# A nanobody against a YdhG-like domain

A binder at this site had to fit two kinds of surface: a helical face whose small alanines offered little to grip, and a strand running into a loop, where backbone polar groups lay among charged and hydrophobic side chains. The target was a YdhG-like domain-containing protein from the Terrabacteria group. Every structure and every statement about binding here comes from computation rather than measurement.

Target sequence: MATKSKNDSAAVEAYLATLPQNEQDALESLRRLIKETVPQVEERISYGTTVMFSLGHDLVGFVSQKKHLSFFTASPKLAAAMKDEITKTHKVSGATIHFTPDNPLPTPLVEKIIKARLSENKASRRLNNGLEA

Starting nanobody: DVQLVESGGGSVQAGGSLRLSCAASGRVEDILFVAWFRQAPGKEREFVVAINFKTGYTSYADSVKGRFTISVDNAKDTVYLQMNSLKPEDTAVYYCAAMLPTGLYDDSGLYWGLGTQVTVSS

Backbone model:
Amino acid sequence: MATKSKNDSAAVEAYLATLPQNEQDALESLRRLIKETVPQVEERISYGTTVMFSLGHDLVGFVSQKKHLSFFTASPKLAAAMKDEITKTHKVSGATIHFTPDNPLPTPLVEKIIKARLSENKASRRLNNGLEA
Amino acid sequence: DVQLVESGGGSVQAGGSLRLSCAASGRVEDILFVAWFRQAPGKEREFVVAINFKTGYTSYADSVKGRFTISVDNAKDTVYLQMNSLKPEDTAVYYCAAMLPTGLYDDSGLYWGLGTQVTVSS
Repeated sequence: MATKSKNDSAAVEAYLATLPQNEQDALESLRRLIKETVPQVEERISYGTTVMFSLGHDLVGFVSQKKHLSFFTASPKLAAAMKDEITKTHKVSGATIHFTPDNPLPTPLVEKIIKARLSENKASRRLNNGLEA
Repeated sequence: DVQLVESGGGSVQAGGSLRLSCAASGRVEDILFVAWFRQAPGKEREFVVAINFKTGYTSYADSVKGRFTISVDNAKDTVYLQMNSLKPEDTAVYYCAAMLPTGLYDDSGLYWGLGTQVTVSS
């Protein structure tokens, strides 16, 4: 119980600190943007070493991979719907957008994805509550 | 699935040195990285340094760069934190923590030691 704590931000901090400096800087910038966009967002490490951000349900995440960084939209449907916009500058694979420290995700794109994910999660919550009534 | 035991804390005057140890047992071969954190009374826990066991890459908090050095003795499954030029601001309980791989749907967290007290007098 006490050995695995609620301090998921500590795990995220430690994970990022083990990355090369350029990746660390890029992911810290992305982490800051996510937290500013959703101030009450919770962060944790899940799905191996992915940093996941959630508010009740998973919203978005990121991870460092061998040849690139990945931004996880947590919604293949959303990624597909935004594919034309995303592929102007970045590669999309399923629910994931590939980026690098030298080609970061544009701030407006990240904000748009997060807001769409919040909307998707709210719609899902309303449906579940309505069906159970 | 890993146990961590810190040692080497104590009292020292400003400008002095201490060497902390973090002895690991259990699933030590699975450790992805180790980090040191510290917590002073009435303050939030603060990141100090981390080391990636696969790559050896290290990163330090700005407040300790150039004064603290992390190292690993794989034969003893022990991580060391050499703390030089200590300041009263370094007074805290120091914790080592380790990350191990988890299953695909399991949440990950740090496995924590119990901590060791470091006190730096003016």

Numbering is sequential along each chain, not by an antibody scheme. Mutations always refer to the nanobody, and each design was built on and compared with the best so far, the working design.

Initially, nanobody F33, F37, F47, N52, Y57 and S59 covered the target's helix and adjoining loop between A10 and P20, assisted by L110 and W112. CDR3 followed the target's strand from R44 to Y47.

## CDR3 and the target's strand

The first design was N52H/S108F. N52 in CDR2 had rested on target T18, while S108 in CDR3 lay against target I45 and paired with its backbone. In this variant, recognition of the target was predicted to be poorer. H52 hydrogen-bonded to T18 and F108 reached G48, but nanobody M99 left I45 and D107 lost contacts with target K4 and R44. The phenylalanine may have displaced its neighbours.

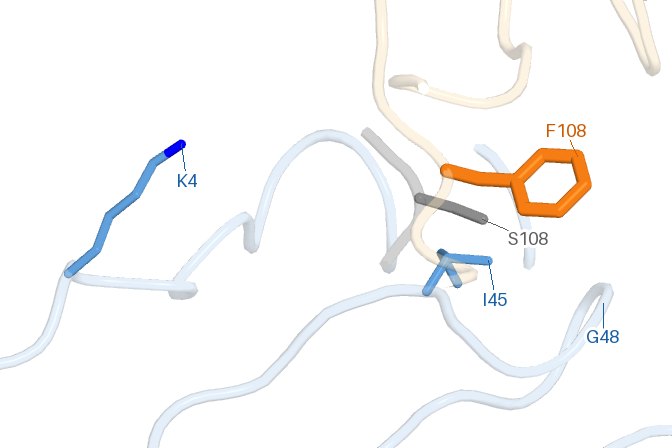
S108F beside target K4, I45 and G48, with the old side chain gray, the new one orange and target residues blue. Only one of the repeated predictions is pictured each time, with dashes for its possible hydrogen bonds; only those that persist from model to model count as bonds in the text.

In L32Y/L104T, the original leucines, in CDR1 and CDR3, had only grazed target T49 and Y47, respectively. Swapping in the pair was predicted to make the nanobody a stronger binder. Y32 lay against target Y15 and T49, and T104 formed a backbone hydrogen bond with Y47. Nanobody P101 also settled onto G48 and T49, and T102 paired with the G48 backbone, suggesting a better-seated CDR3. Both mutations were carried forward.

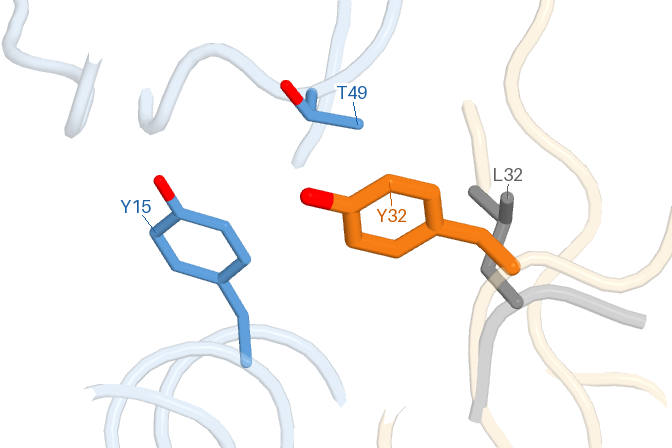
L32Y with target Y15 and T49.

P101G/S108R removed the proline from target G48 and T49 and replaced the serine bonded to the I45 and G48 backbones. With these mutations, the nanobody was expected to bind less tightly. R108 preserved those bonds, but G101 made no lasting contact, and nanobody T102 and T104 lost their backbone pairing. Exchanging a rigid proline for glycine plausibly loosened the loop.

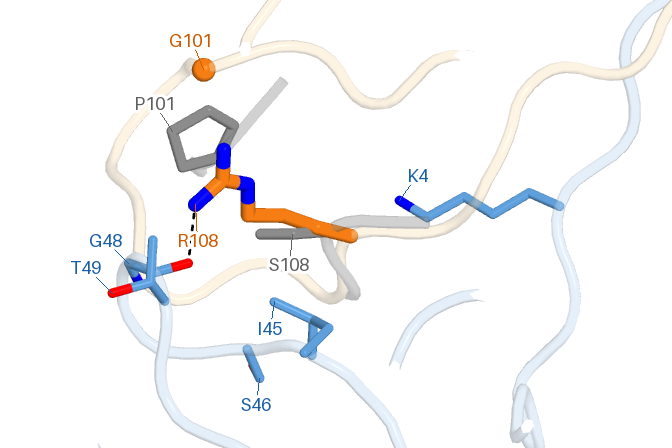
S108R and P101G near target I45, S46, G48 and T49.

S59W/G109E changed a CDR2 serine resting on target A17 and a CDR3 glycine without a stable contact. Predicted recognition was far poorer. No reliable bound arrangement emerged, so contacts could not explain the result. Tryptophan may have been too large for its place, although the glutamate could also have contributed.

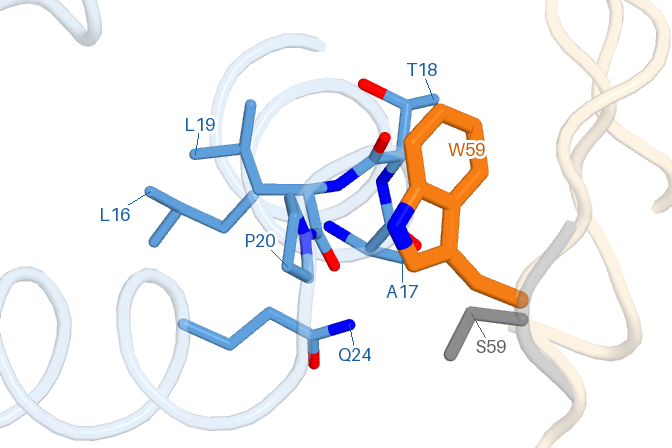
S59W laid onto the working design's pose, near target A17, T18 and Q24.

P101N/T102Q altered the proline on target G48 and T49 and the threonine paired with the G48 backbone. The swap left a weaker binder in the prediction. Both new residues merely skimmed the target, and nanobody T104 and Y105 lost their hold on target S46 and Y47. Backbone hydrogen bonds depend on loop shape, which these substitutions probably disturbed.

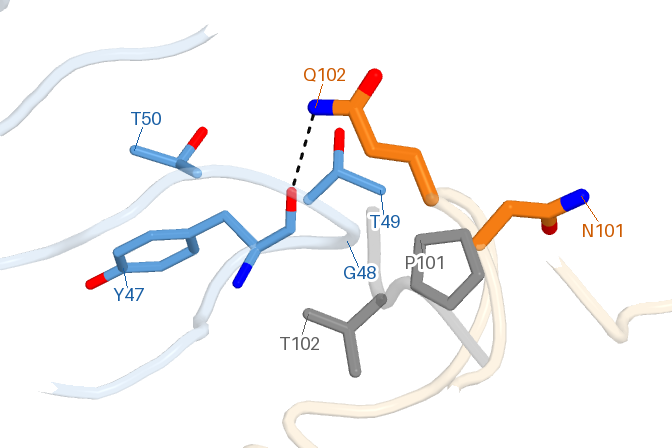
T102Q and P101N near target Y47, G48 and T49, with the old binder laid onto the new pose.

## CDR2 and the CDR3 loop

Y57H/D106K/G109K came next. Y57 in CDR2 had covered target T18, L19 and P20 and bonded to the L19 and Q21 backbones. D106 had made a backbone hydrogen bond to target S46, and G109 had no lasting partner. With all three, the nanobody was expected to bind more tightly. Yet H57 retained only T18, K106 brushed S46 and Y47, and K109 brushed target D8. The contacts did not explain the gain, though added positive charge near D8 might have helped. This became the working design.

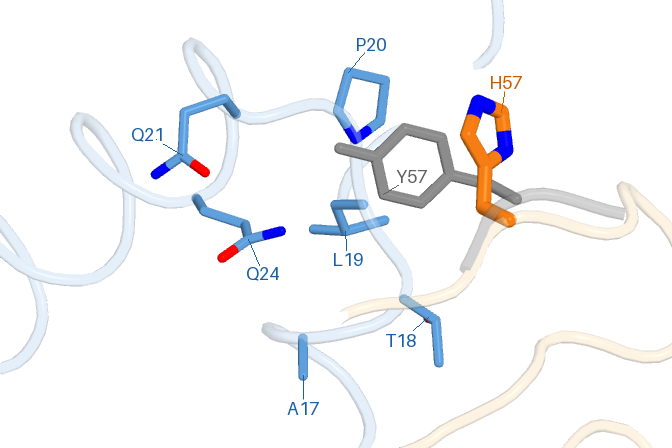
Y57H beside target T18, L19, P20 and Q21.

T102S/S108N changed the CDR3 residues bonded to the target backbone at G48 and, for S108, also at I45. Modelled recognition was better. These bonds all survived, and nanobody F37 regained contact with target A14, while D107 slipped from R44 and S46. Small polar side chains apparently suited both positions, but the source of the gain was unclear. Both mutations were retained.

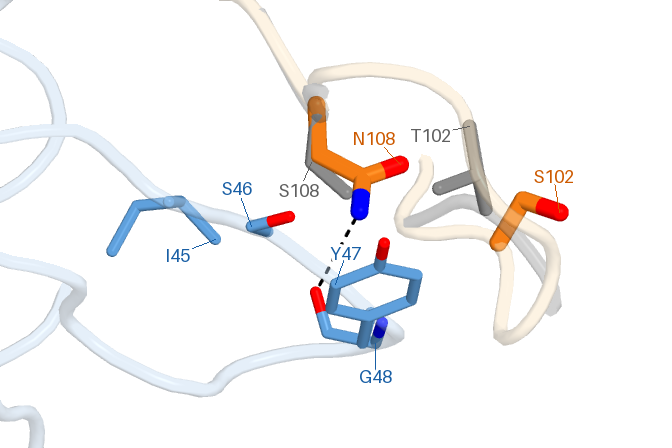
S108N and T102S along target I45, S46, Y47 and G48.

P101S/G103Y replaced the proline on target G48 and T49 and a glycine lying loosely by Y47 and G48. Swapping in these residues was predicted to give a weaker binder. Neither held a steady contact, although nanobody D107 recovered R44 and S46. Loss of the proline ring again seemed the likely cost.

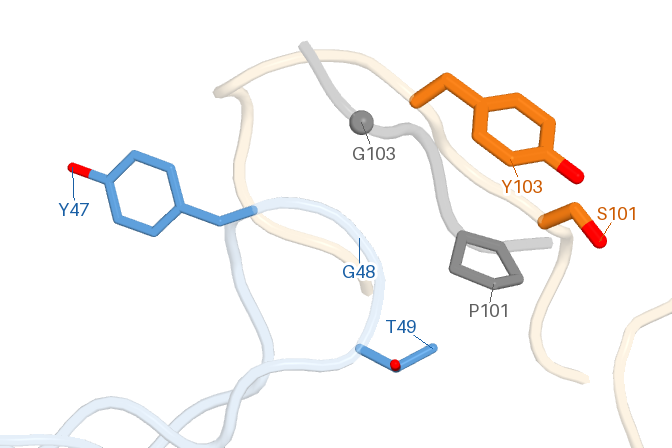
P101S and G103Y near target Y47, G48 and T49.

In A50I/S59N/Y105G, A50 of CDR2 had lain just within reach of target A14, A17 and T18, S59 had rested on A17, and Y105 had grazed Y47. The nanobody was expected to bind far less tightly. I50 pressed against all three helix residues and N59 bonded to the A17 backbone, but G105 lost touch. Nanobody Y32 and N52 left target T49 and T18, and H57 lost a bond it had by then made to L19. Extra bulk against the helix may have lifted neighbouring residues away.

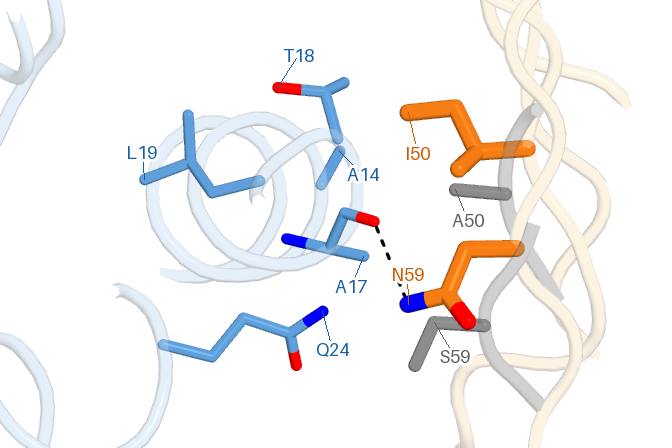
S59N and A50I beside target A14, A17 and T18.

N52M/H57L/S102M put hydrophobic side chains in place of N52 on target T18, H57 on T18 and L19, and S102 at the G48 backbone. Predicted recognition was much poorer. M52 stayed on T18, but L57 lost the hydrogen bond to L19, which a leucine side chain cannot make. M102 and nanobody P101 both came off the target. Weakening two separate patches probably accounted for the large loss.

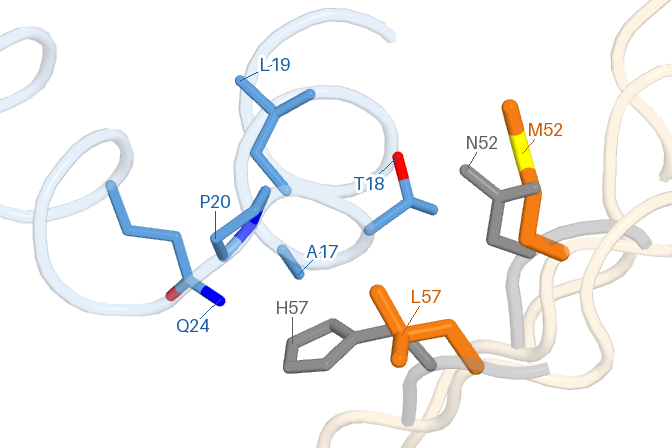
H57L and N52M near target T18, L19 and P20.

T58S/G103Y/D107N changed three residues then in marginal contact: T58 with target A17, G103 with Y47 and G48, and D107 with K6, R44 and I45. The swap was predicted to produce a stronger binder. S58 remained peripheral, while Y103 lay against G48 and N107 against R44. Nanobody S59 and N108 gained bonds to the target backbone at A17 and S46. With P101 present, tyrosine could apparently cover the exposed glycine, and an acid facing R44 seemed dispensable. All three were kept, though their contributions could not be separated.

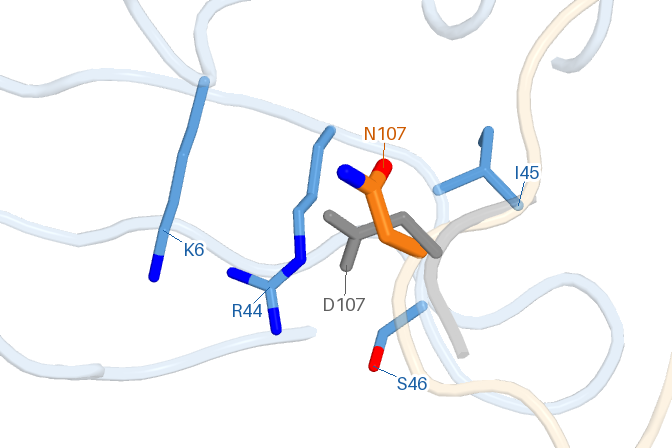
D107N among target K6, R44, I45 and S46.

## The helical face and the flanks of CDR3

N52F/S102N/L110F enlarged the residues meeting target T18, the G48 backbone, and A10 and A11, respectively. With these mutations, the nanobody was expected to bind far less tightly. The complex could not be modelled with confidence. Crowding against the helix was one possible cause, but no single mutation could be blamed.

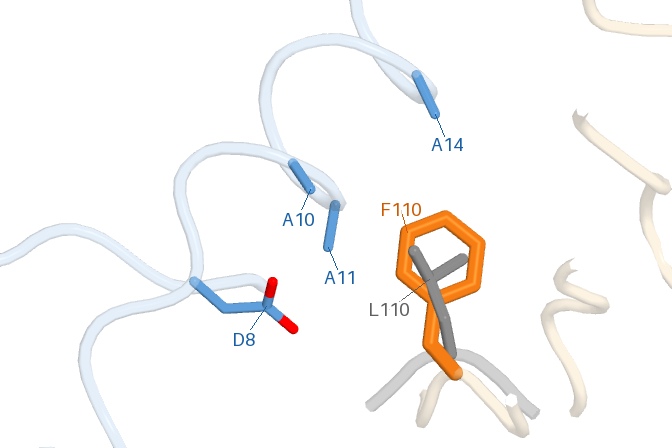
L110F near target D8, A10, A11 and A14.

E29S/M99L combined a CDR1 position lacking stable contact with the CDR3 methionine on target I45. Recognition was predicted to remain essentially intact. S29 stayed clear and L99 kept the I45 contact, although nanobody S59 lost its bond to A17. Leucine presumably supplied a similar hydrophobic surface. The working design was unchanged.

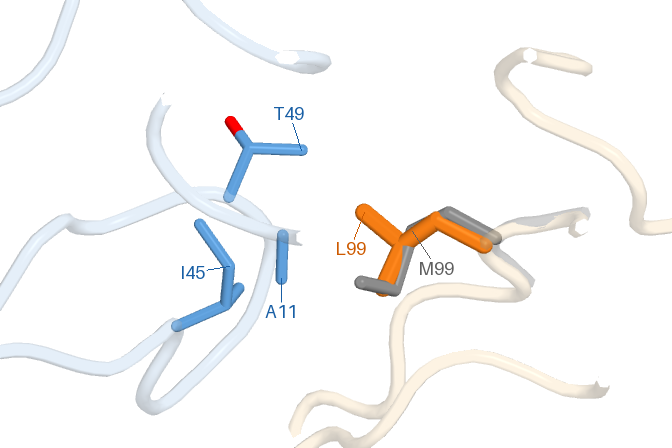
M99L with target A11, I45 and T49.

Y105E/N108S replaced a tyrosine skimming target S46 and Y47 and restored serine where asparagine had bonded to the I45 and S46 backbones. The swap left a weaker predicted binder. E105 reached Y47, and S108 still paired with I45 but bonded to G48 instead of S46. Nanobody K106 lost its backbone bonds to R44 and S46, suggesting a poorer fit along the strand.

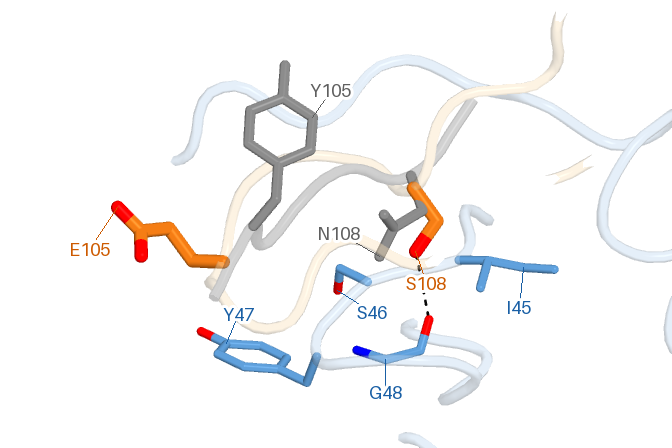
N108S and Y105E along target I45, S46, Y47 and G48.

In S59W/Y103H/T104I, S59 had bonded to the target's A17 backbone and Q24, Y103 had covered G48, and T104 had brushed Y47. The nanobody was expected to bind much less tightly. H103 and I104 kept similar contacts, whereas W59 touched A17 but lost both hydrogen bonds. Together with the earlier changes at 59, this implicated the loss of a small hydroxyl-bearing side chain.

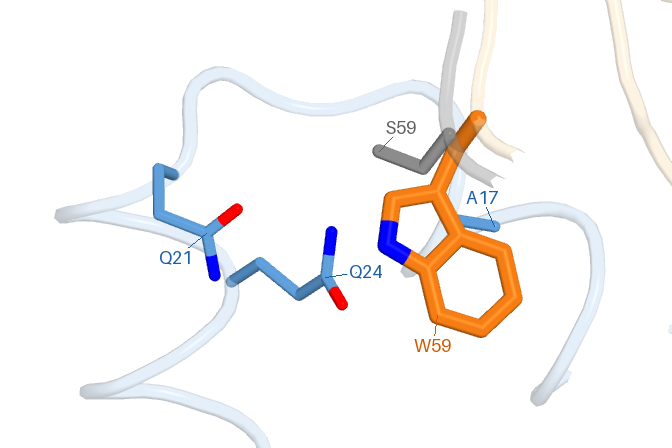
S59W near target A17, Q21 and Q24.

E29S/P101S again changed the non-contacting glutamate, now with the proline on target G48 and T49. Modelled recognition was poorer. Neither serine engaged the target, and nanobody S59 and N108 lost their bonds to A17 and S46. Because E29S had been tolerated alongside M99L, removal of the proline was the probable cause.

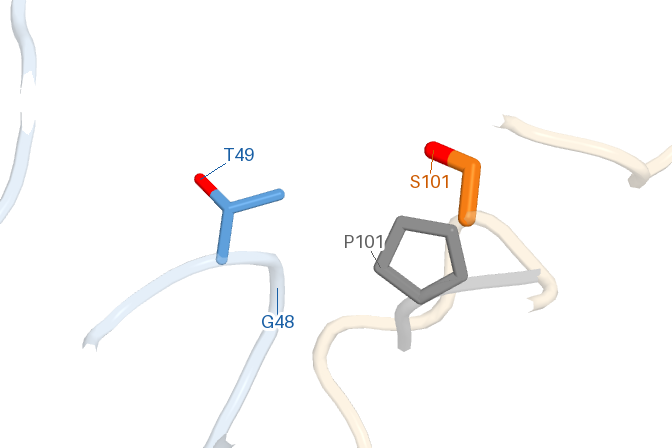
P101S beside target G48 and T49.

## What the target asked of a binder

The best design overall carried L32Y/Y57H/T58S/T102S/G103Y/L104T/D106K/D107N/S108N/G109K. It had a confidently modelled interface and was predicted to bind far better than the starting nanobody.

Final nanobody: DVQLVESGGGSVQAGGSLRLSCAASGRVEDIYFVAWFRQAPGKEREFVVAINFKTGHSSYADSVKGRFTISVDNAKDTVYLQMNSLKPEDTAVYYCAAMLPSYTYKNNKLYWGLGTQVTVSS

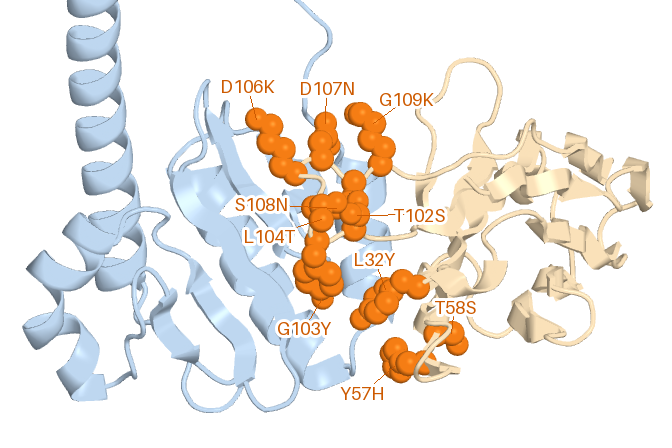
The final complex, with the target pale blue, the nanobody pale orange and side chains differing from the start as orange spheres.

On the target's helix, the predictions favored a hydrophobic cover bordered by compact polar residues. Nanobody F33, F37, F47, L110 and W112 covered the stretch from target A10 to T18, although only L110 was ever varied. N52 met target T18, H57 bonded to the L19 backbone, and S59 bonded to A17 and Q24. Every design enlarging position 50, 52, 59 or 110 fared worse, always in company with other mutations.

Along the target's strand and loop, the predictions favored a CDR3 shaped for backbone hydrogen bonding: proline at 101 against G48 and T49, a small serine at 102 pairing with G48, and asparagine at 108 bonding to I45 and S46. Methionine or leucine at 99 suited target I45, and tyrosines at 32 and 103 covered T49 and G48. K106 and N107 lay along the strand, with no salt bridge to R44 needed. The changes to avoid were loss of P101, larger side chains at 102, bulky ones at 108, and added bulk against the helix, where a new local contact could come at the expense of existing ones.